# Stepwise changes to a nanobody against a DUF3887 protein

The target is a DUF3887 domain-containing protein from Mycobacteriaceae.

Target sequence: MNTNPLPGAGELAGTVIADLAHGRWAEVSARFDDTMRDRLTDEGLAQAWAHIVGLAGAYESHGDTEAVRAGDFTTTNTPLSFEAGDFVARITFRDDRTVAGLYILDPLVAGSSSTSTTL

Starting nanobody, numbered sequentially along the chain: EVQLVESGGGVVQPGGSLRLSCAASGFTISKYAMYWYRQAAGIERELIASIYRRDYSLYVKSVKGRFTISRDNSENTMYLQMNSLRAEDTGLYYCAKQKRRKKKKLKKPGKVKLYWGQGTLVTVSS

Modelled complex:
Amino acid sequence: MNTNPLPGAGELAGTVIADLAHGRWAEVSARFDDTMRDRLTDEGLAQAWAHIVGLAGAYESHGDTEAVRAGDFTTTNTPLSFEAGDFVARITFRDDRTVAGLYILDPLVAGSSSTSTTL
Amino acid sequence: EVQLVESGGGVVQPGGSLRLSCAASGFTISKYAMYWYRQAAGIERELIASIYRRDYSLYVKSVKGRFTISRDNSENTMYLQMNSLRAEDTGLYYCAKQKRRKKKKLKKPGKVKLYWGQGTLVTVSS
């Protein structure tokens, strides 16, 4: 039973966040597992990011990533700073380094085990 | 300099209502995410409501449907309308504003640097 997070998960999360922030949607989706590819298109990524920018202005930076093993997955949480608000990027990786989940969460939602509002 | 001053707290019976105000100075309230926190005795402050540009608002489950965050940009003031108050809503209520950081890194996910007001006390008691 492996209890350790995927090695390099923080660097992977940083790369995904950088690709989002630069509008490199195809580079983000190229990391998706099959489920994520079915769920979220490049256009959907662009629309989701534009929604966040509409709420909080331009993206500025991210903080340090925390990574936690959850079964066969590694969940990363990275604080994001926008010019007018803060969010958390929650990116889940499989051991083969594919992305199994990608969410940009309000701090309220990120601090809760149950969520009714996901951006 | 950024200042936030809460008011409108008081003593109210269960089922009652209160409207809290947060008067802001030193910045334009409509340009930034703004927050309401509360703190019950002996526990950490908890974020209960957020408001963003376009007045997009989010709430924790325990207050959703009972509390409404809003702001009046002409008065540079944020509000929290609290209806159907319960004993567990008792606590010190703070408004908060994002503290802009030029540095690249934040220290922990879910933790942000904030400016705080002094708080206003809400007591819900029979």

Nothing here is measured: both the structures and the effects on binding are computed predictions.

## Step 1: Y35E, Y56H, P109Q

The first variant carries Y35E, Y56H and P109Q, and it is predicted to bind more loosely than the starting design, our initial reference. In the reference, binder Y56 rests on target L55, binder P109 lies against target E66, N77 and P79, and binder Y35 grazes target G85 and D86.

The variant cannot be placed reliably, so its contacts are unknown. A glutamate near target D86 may be repelled, and the other changes make packing residues more polar, but the effects cannot be separated.

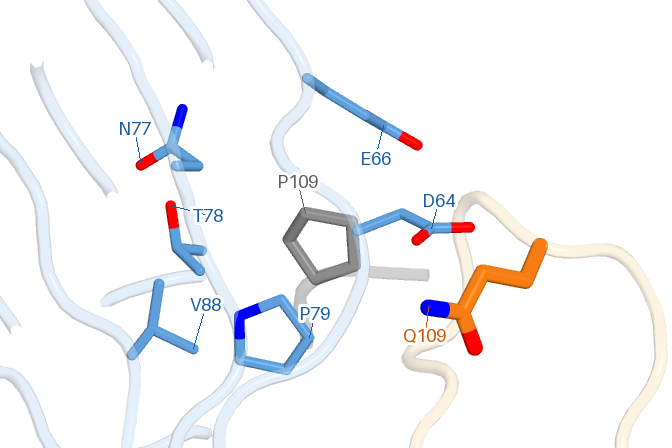
P109Q overlaid on the reference pose, with the old side chain gray, the new one orange, and target residues including E66, N77 and P79 blue. Only one of the repeated predictions is pictured each time, with dashes for its possible hydrogen bonds; the text follows the consensus of the predictions, so the two can differ.

## Step 2: Y52F, L106N, G110E

Together, Y52F, L106N and G110E are predicted to weaken binding. Binder Y52, in CDR2, sets its ring against target L55, F87 and D106 and hydrogen-bonds to that aspartate. In CDR3, L106 and G110 only brush target D64 and V88, respectively. Phenylalanine keeps the ring but lacks the hydroxyl, making the hydrogen bond a plausible casualty, though there is no dependable pose to check.

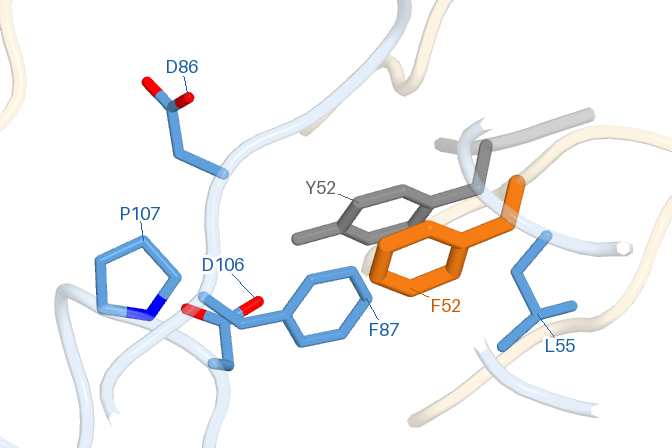
Y52F among target L55, F87 and D106.

## Step 3: R101N, K105R, G110M

For the variant with R101N, K105R and G110M, predicted binding is on par with the reference, which stays. These CDR3 positions are marginal here: R101 just reaches target E60, K105 target G63 and D64, and G110 target V88. There may be little to lose, although the variant's placement is uncertain.

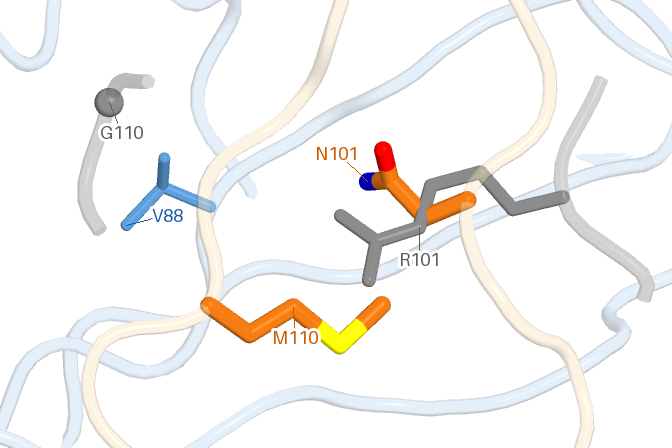
G110M and R101N overlaid on the reference pose, with target V88.

## Step 4: P109I

P109I likely leaves complex formation unaffected, according to the prediction, and is not kept. Like the proline, the isoleucine touches target N77 and P79, but it trades target E66 for V88. One nonpolar side chain seems to substitute adequately for another on these strands.

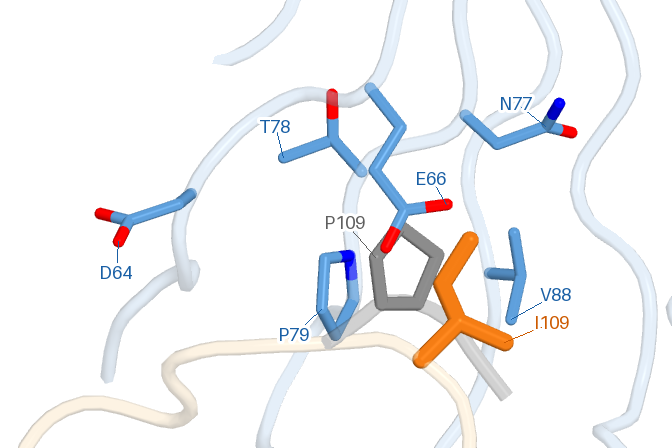
P109I beside target E66, N77, P79 and V88.

## Step 5: Y52F, R53H, L58F

The variant with Y52F, R53H and L58F shows reduced predicted binding. In the reference, binder R53 leans on target L55 and shares a backbone hydrogen bond with it, while binder L58 meets target D106 and T117. The variant has no trustworthy pose. Removing the binder Y52 hydroxyl again accompanies a loss, but the shorter histidine or the bulkier residue at 58 could also be responsible.

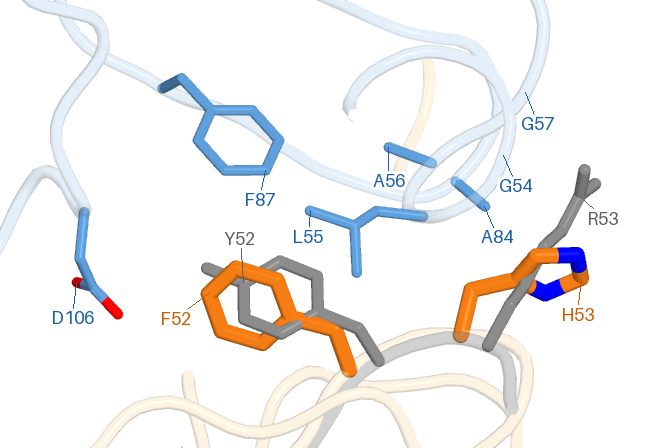
Y52F and R53H with target L55, F87 and D106.

## Step 6: Y35H, S50G

For Y35H with S50G, the computed verdict is unfavorable. Binder Y35 only skims target G85 and D86, as binder S50 does target D106 and L108. Such light contacts do not explain the loss, and the new arrangement is unresolved. These residues may instead support the nanobody's own binding face.

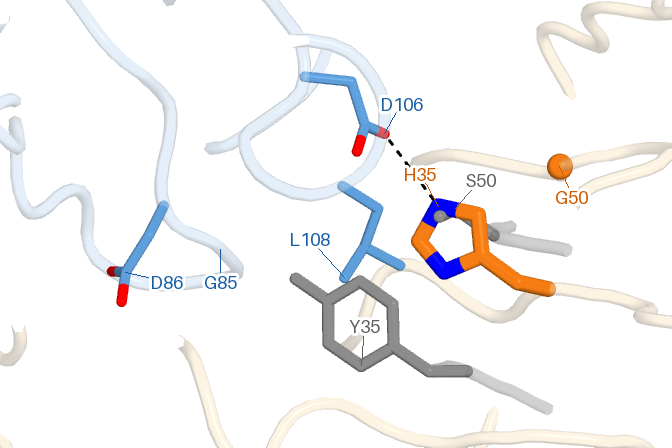
Y35H and S50G near target G85, D86, D106 and L108.

## Step 7: L106N

Here L106N is evaluated alone, and the binder is predicted to be about as tight as the reference, which stands. The leucine hardly reaches target D64, and the asparagine makes no lasting contact. This points to Y52F or G110E as the likelier trouble in step 2.

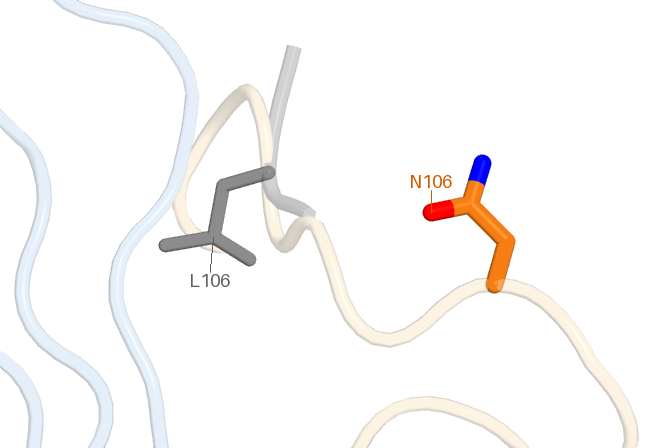
L106N with the old binder overlaid on the new pose and no target residue close enough to draw.

## Step 8: L58E, L114Y

L58E and L114Y together are predicted to strengthen binding, and this design becomes the reference. Binder L114 has no stable contact, whereas the tyrosine hydrogen-bonds to target D86, a natural partner for a hydroxyl on a long side chain. At binder position 58, glutamate stays against target D106 but gives up target T117. Since pairing acids offers no obvious benefit, the tyrosine is the easier explanation, but neither change is tested alone.

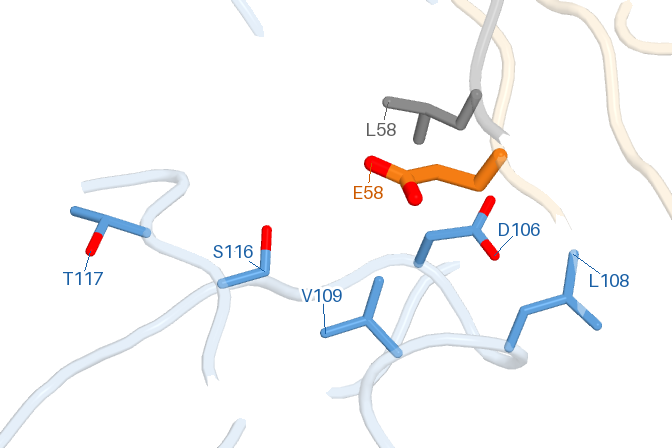
L58E beside target D106, L108 and T117.

## Step 9: Y32R, G110R

With Y32R and G110R, modelled binding is far weaker than that of the new reference. Binder Y32, in CDR1, covers target A84, and binder G110 now sits at the edge of target H62 and G63. No convincing pose emerges. Arginine may be a poor replacement for a ring lying over a small nonpolar residue, and losing the glycine may restrict CDR3.

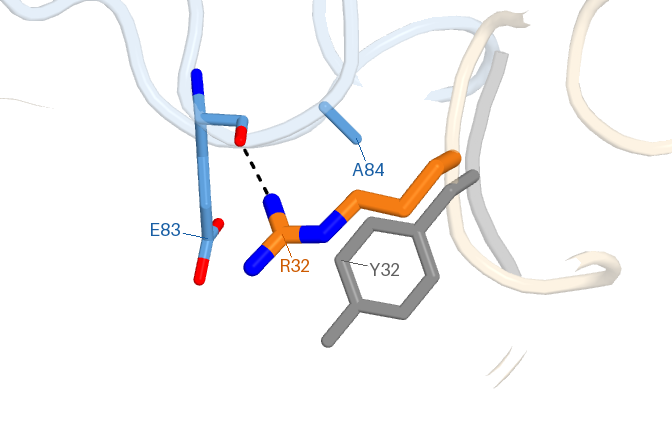
Y32R next to target E83 and A84.

## Step 10: R53W

R53W is expected to disfavor complex formation strongly. Binder R53 engages target L55 through both packing and a main-chain hydrogen bond, and with tryptophan the nanobody can no longer be positioned with confidence. That bond does not itself require arginine, so the large, rigid indole may be keeping the backbones from approaching.

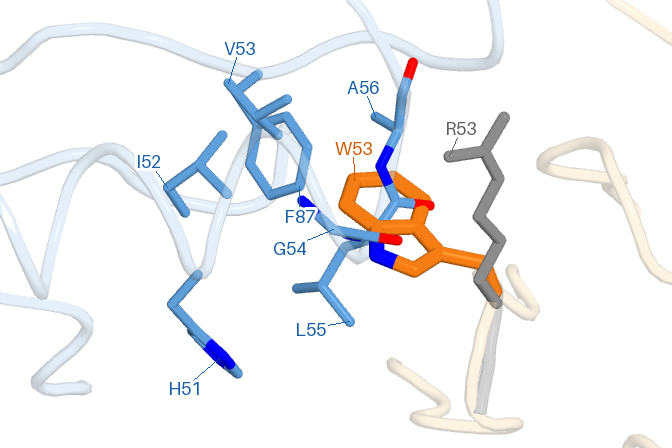
R53W overlaid on the reference pose, near target G54, L55 and A56.

## Step 11: Y59R

The Y59R variant shows essentially unchanged predicted binding and is not adopted. Either side chain only grazes target L108. Elsewhere, binder R54 picks up target L55 and binder E58 picks up target L108, while binder Q98 loses its packing against target G85. These adjustments appear to matter little overall.

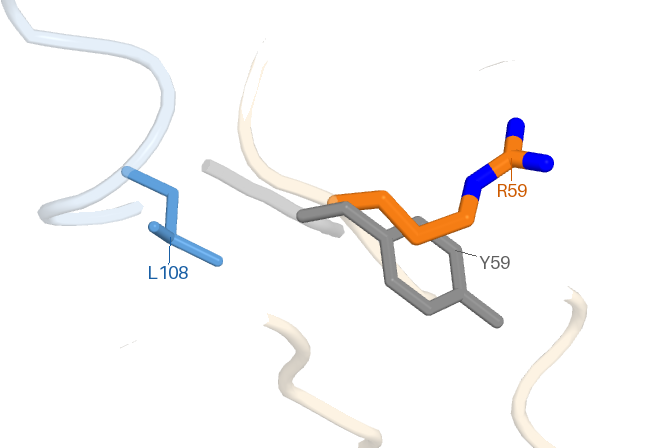
Y59R beside target L108.

## Step 12: A33V, E58F, Q98R

For A33V, E58F and Q98R, the predicted verdict is strongly unfavorable. In the reference, binder A33 pairs backbone to backbone with target A84, binder E58 touches target D106, and binder Q98 hydrogen-bonds to target D86 and the G85 backbone. Arginine might seem suited to an aspartate, but it could be too long for this close arrangement. With several changes and an uncertain pose, that remains a guess.

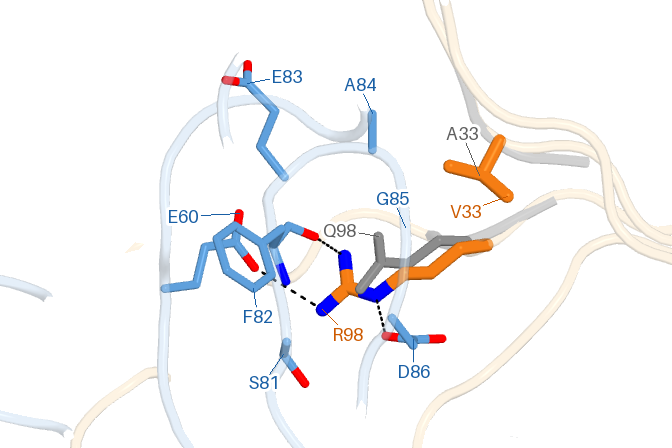
Q98R and A33V around target E60 and S81 through D86.

## Step 13: R53Y, Y114D

Combining R53Y and Y114D gives a binder predicted to be far looser than the reference. Its placement is unreliable, but both changes are suspect. Tyrosine puts another ring where binder R53 meets target L55, and aspartate replaces the hydrogen-bond donor facing target D86 with a like charge.

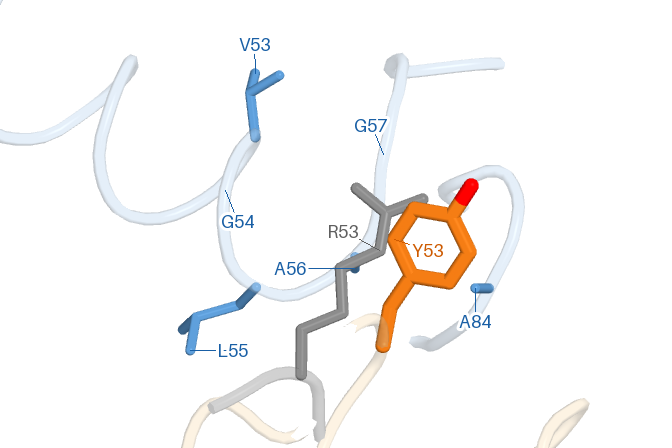
R53Y near target V53 through G57 and A84.

## Step 14: Y52E

Y52E is predicted to weaken binding greatly. In this reference, binder Y52 nestles against target L55, F87 and D106, hydrogen-bonding to the last of these and to the target D86 backbone. Glutamate yields no credible pose. It probably fails on both fronts, removing the ring from a hydrophobic patch and bringing negative charge up to an aspartate.

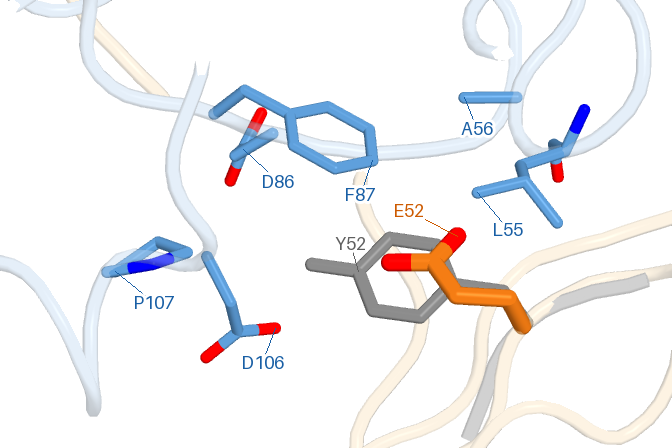
Y52E overlaid on the reference pose, among target L55, D86, F87 and D106.

## Step 15: Y32V, R53H, Q98L

For the variant with Y32V, R53H and Q98L, computed binding is far weaker than the reference's. Valine offers target A84 less surface, histidine alters the residue against target L55, and leucine lacks the amide to hydrogen-bond with target G85 and D86. Any of these could contribute, and the structure is too uncertain to distinguish them.

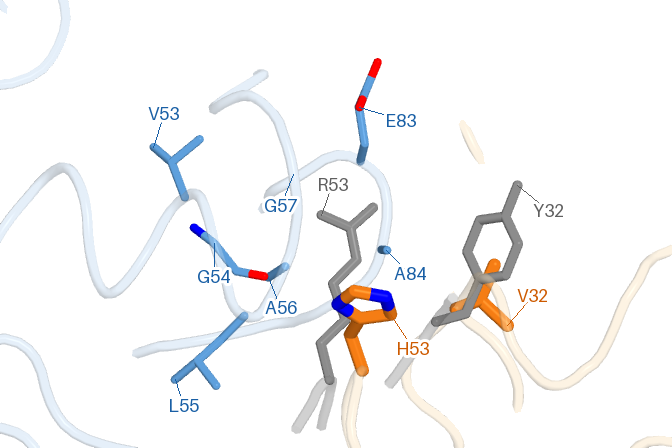
R53H and Y32V with target L55, E83 and A84.

## Step 16: L106K

L106K is expected to favor complex formation, and it joins the reference. The contacts do not explain why: neither side chain touches the target persistently, and binder Q98 even loses its packing against target G85. Lysine may suit an exposed position near an acidic surface, which would fit the lack of benefit from uncharged asparagine in step 7.

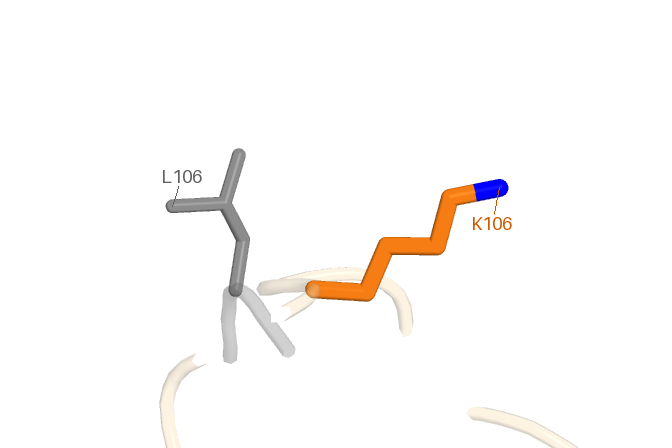
L106K with the old binder overlaid on the new pose and no target residue within drawing range.

## Step 17: A33I, K107P, P109I

The variant with A33I, K107P and P109I shows greatly improved predicted binding and becomes the reference. Binder I33 keeps the backbone hydrogen bond to target A84 and adds nonpolar packing against target A84 and F87. Binder K107 has no regular partner, but the proline replacing it lies across target H62, G63, P79, L80 and S81. Binder position 109, by now against target H62 and G63, returns as isoleucine to target E66, N77 and P79.

The pose also shifts. Binder R53 gains packing against target A56 and G57 and a salt bridge to target E83. In exchange, target D106 loses a hydrogen bond from binder S50 and contact with binder E58, and the target D86 backbone loses its bond to binder Y52.

Broader packing, perhaps with a stiffer CDR3, plausibly explains the gain. P109I alone is neutral on the starting design, but no individual change can be credited here.

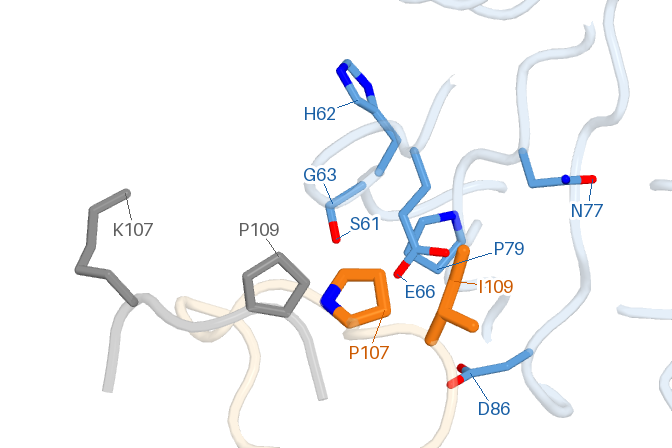
K107P and P109I with the old binder overlaid on the new pose, near target H62, G63, E66, N77 and P79.

## Step 18: R101S

For R101S, the computed verdict is unfavorable, and the reference stays. Binder R101 now hydrogen-bonds to target S81 and forms a salt bridge with target D86, whereas the short, neutral serine holds no contact. Binder V112 also leaves target D86, and a new salt bridge from binder R100 to target E60 apparently does not compensate. Replacing R101 is probably tolerated in step 3 because it is scarcely engaged in the starting pose.

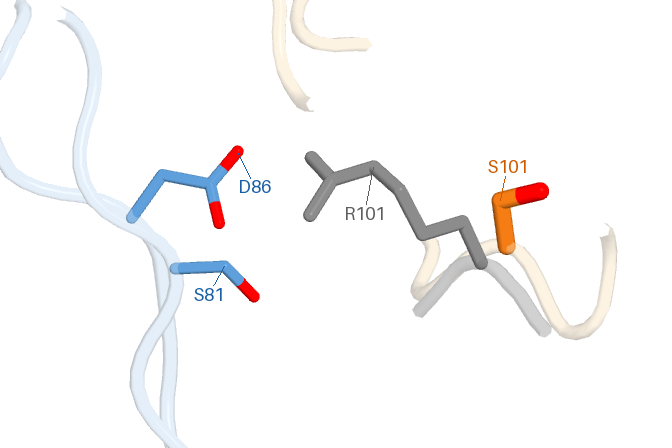
R101S beside target S81 and D86.

## The resulting design and what the target wants

The best design is that of step 17, carrying A33I, L58E, L106K, K107P, P109I and L114Y. It is predicted to bind far better than the start, with moderate confidence in its interface.

Final sequence: EVQLVESGGGVVQPGGSLRLSCAASGFTISKYIMYWYRQAAGIERELIASIYRRDYSEYVKSVKGRFTISRDNSENTMYLQMNSLRAEDTGLYYCAKQKRRKKKKKPKIGKVKYYWGQGTLVTVSS

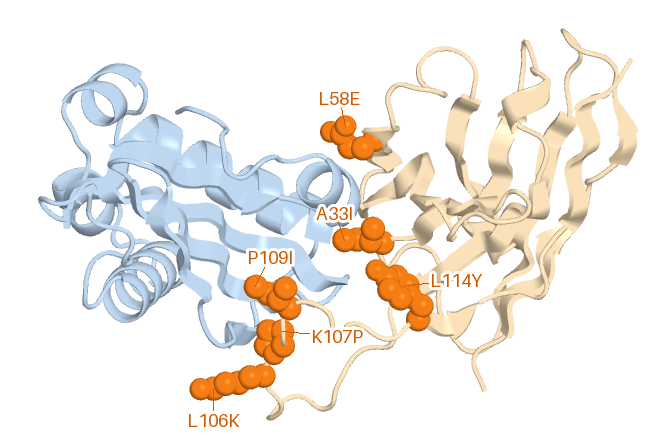
The final complex, with the target pale blue, the binder pale orange and side chains that differ from the start as orange spheres.

The predictions favor a binder that covers target L55, A84 and F87 with aromatic and aliphatic side chains: tyrosines at binder positions 32, 52 and 56, and isoleucine at 33. Binder Y52 also offers a hydrogen bond to target D106, while a flexible arginine at 53 lies along target L55 to G57 and reaches E83. Framework L47 adds packing against target P107 and L108.

In CDR3, they favor nonpolar P107 and I109 over the strands around target P79, with binder Q98, R100 and R101 supplying hydrogen bonds and positive charge around target S81 and D86. Lysine is preferred at binder position 106 without direct contact. Binder E58 and Y114 arrive as a favorable pair, but neither keeps a steady contact in the final pose.

The clearest things to avoid are an acid at binder position 52, a bulky ring at 53, and a short neutral residue at 101 once it engages target D86. Replacing binder Y32, Y35 or Q98 also looks unfavorable, though that evidence comes only from combined changes.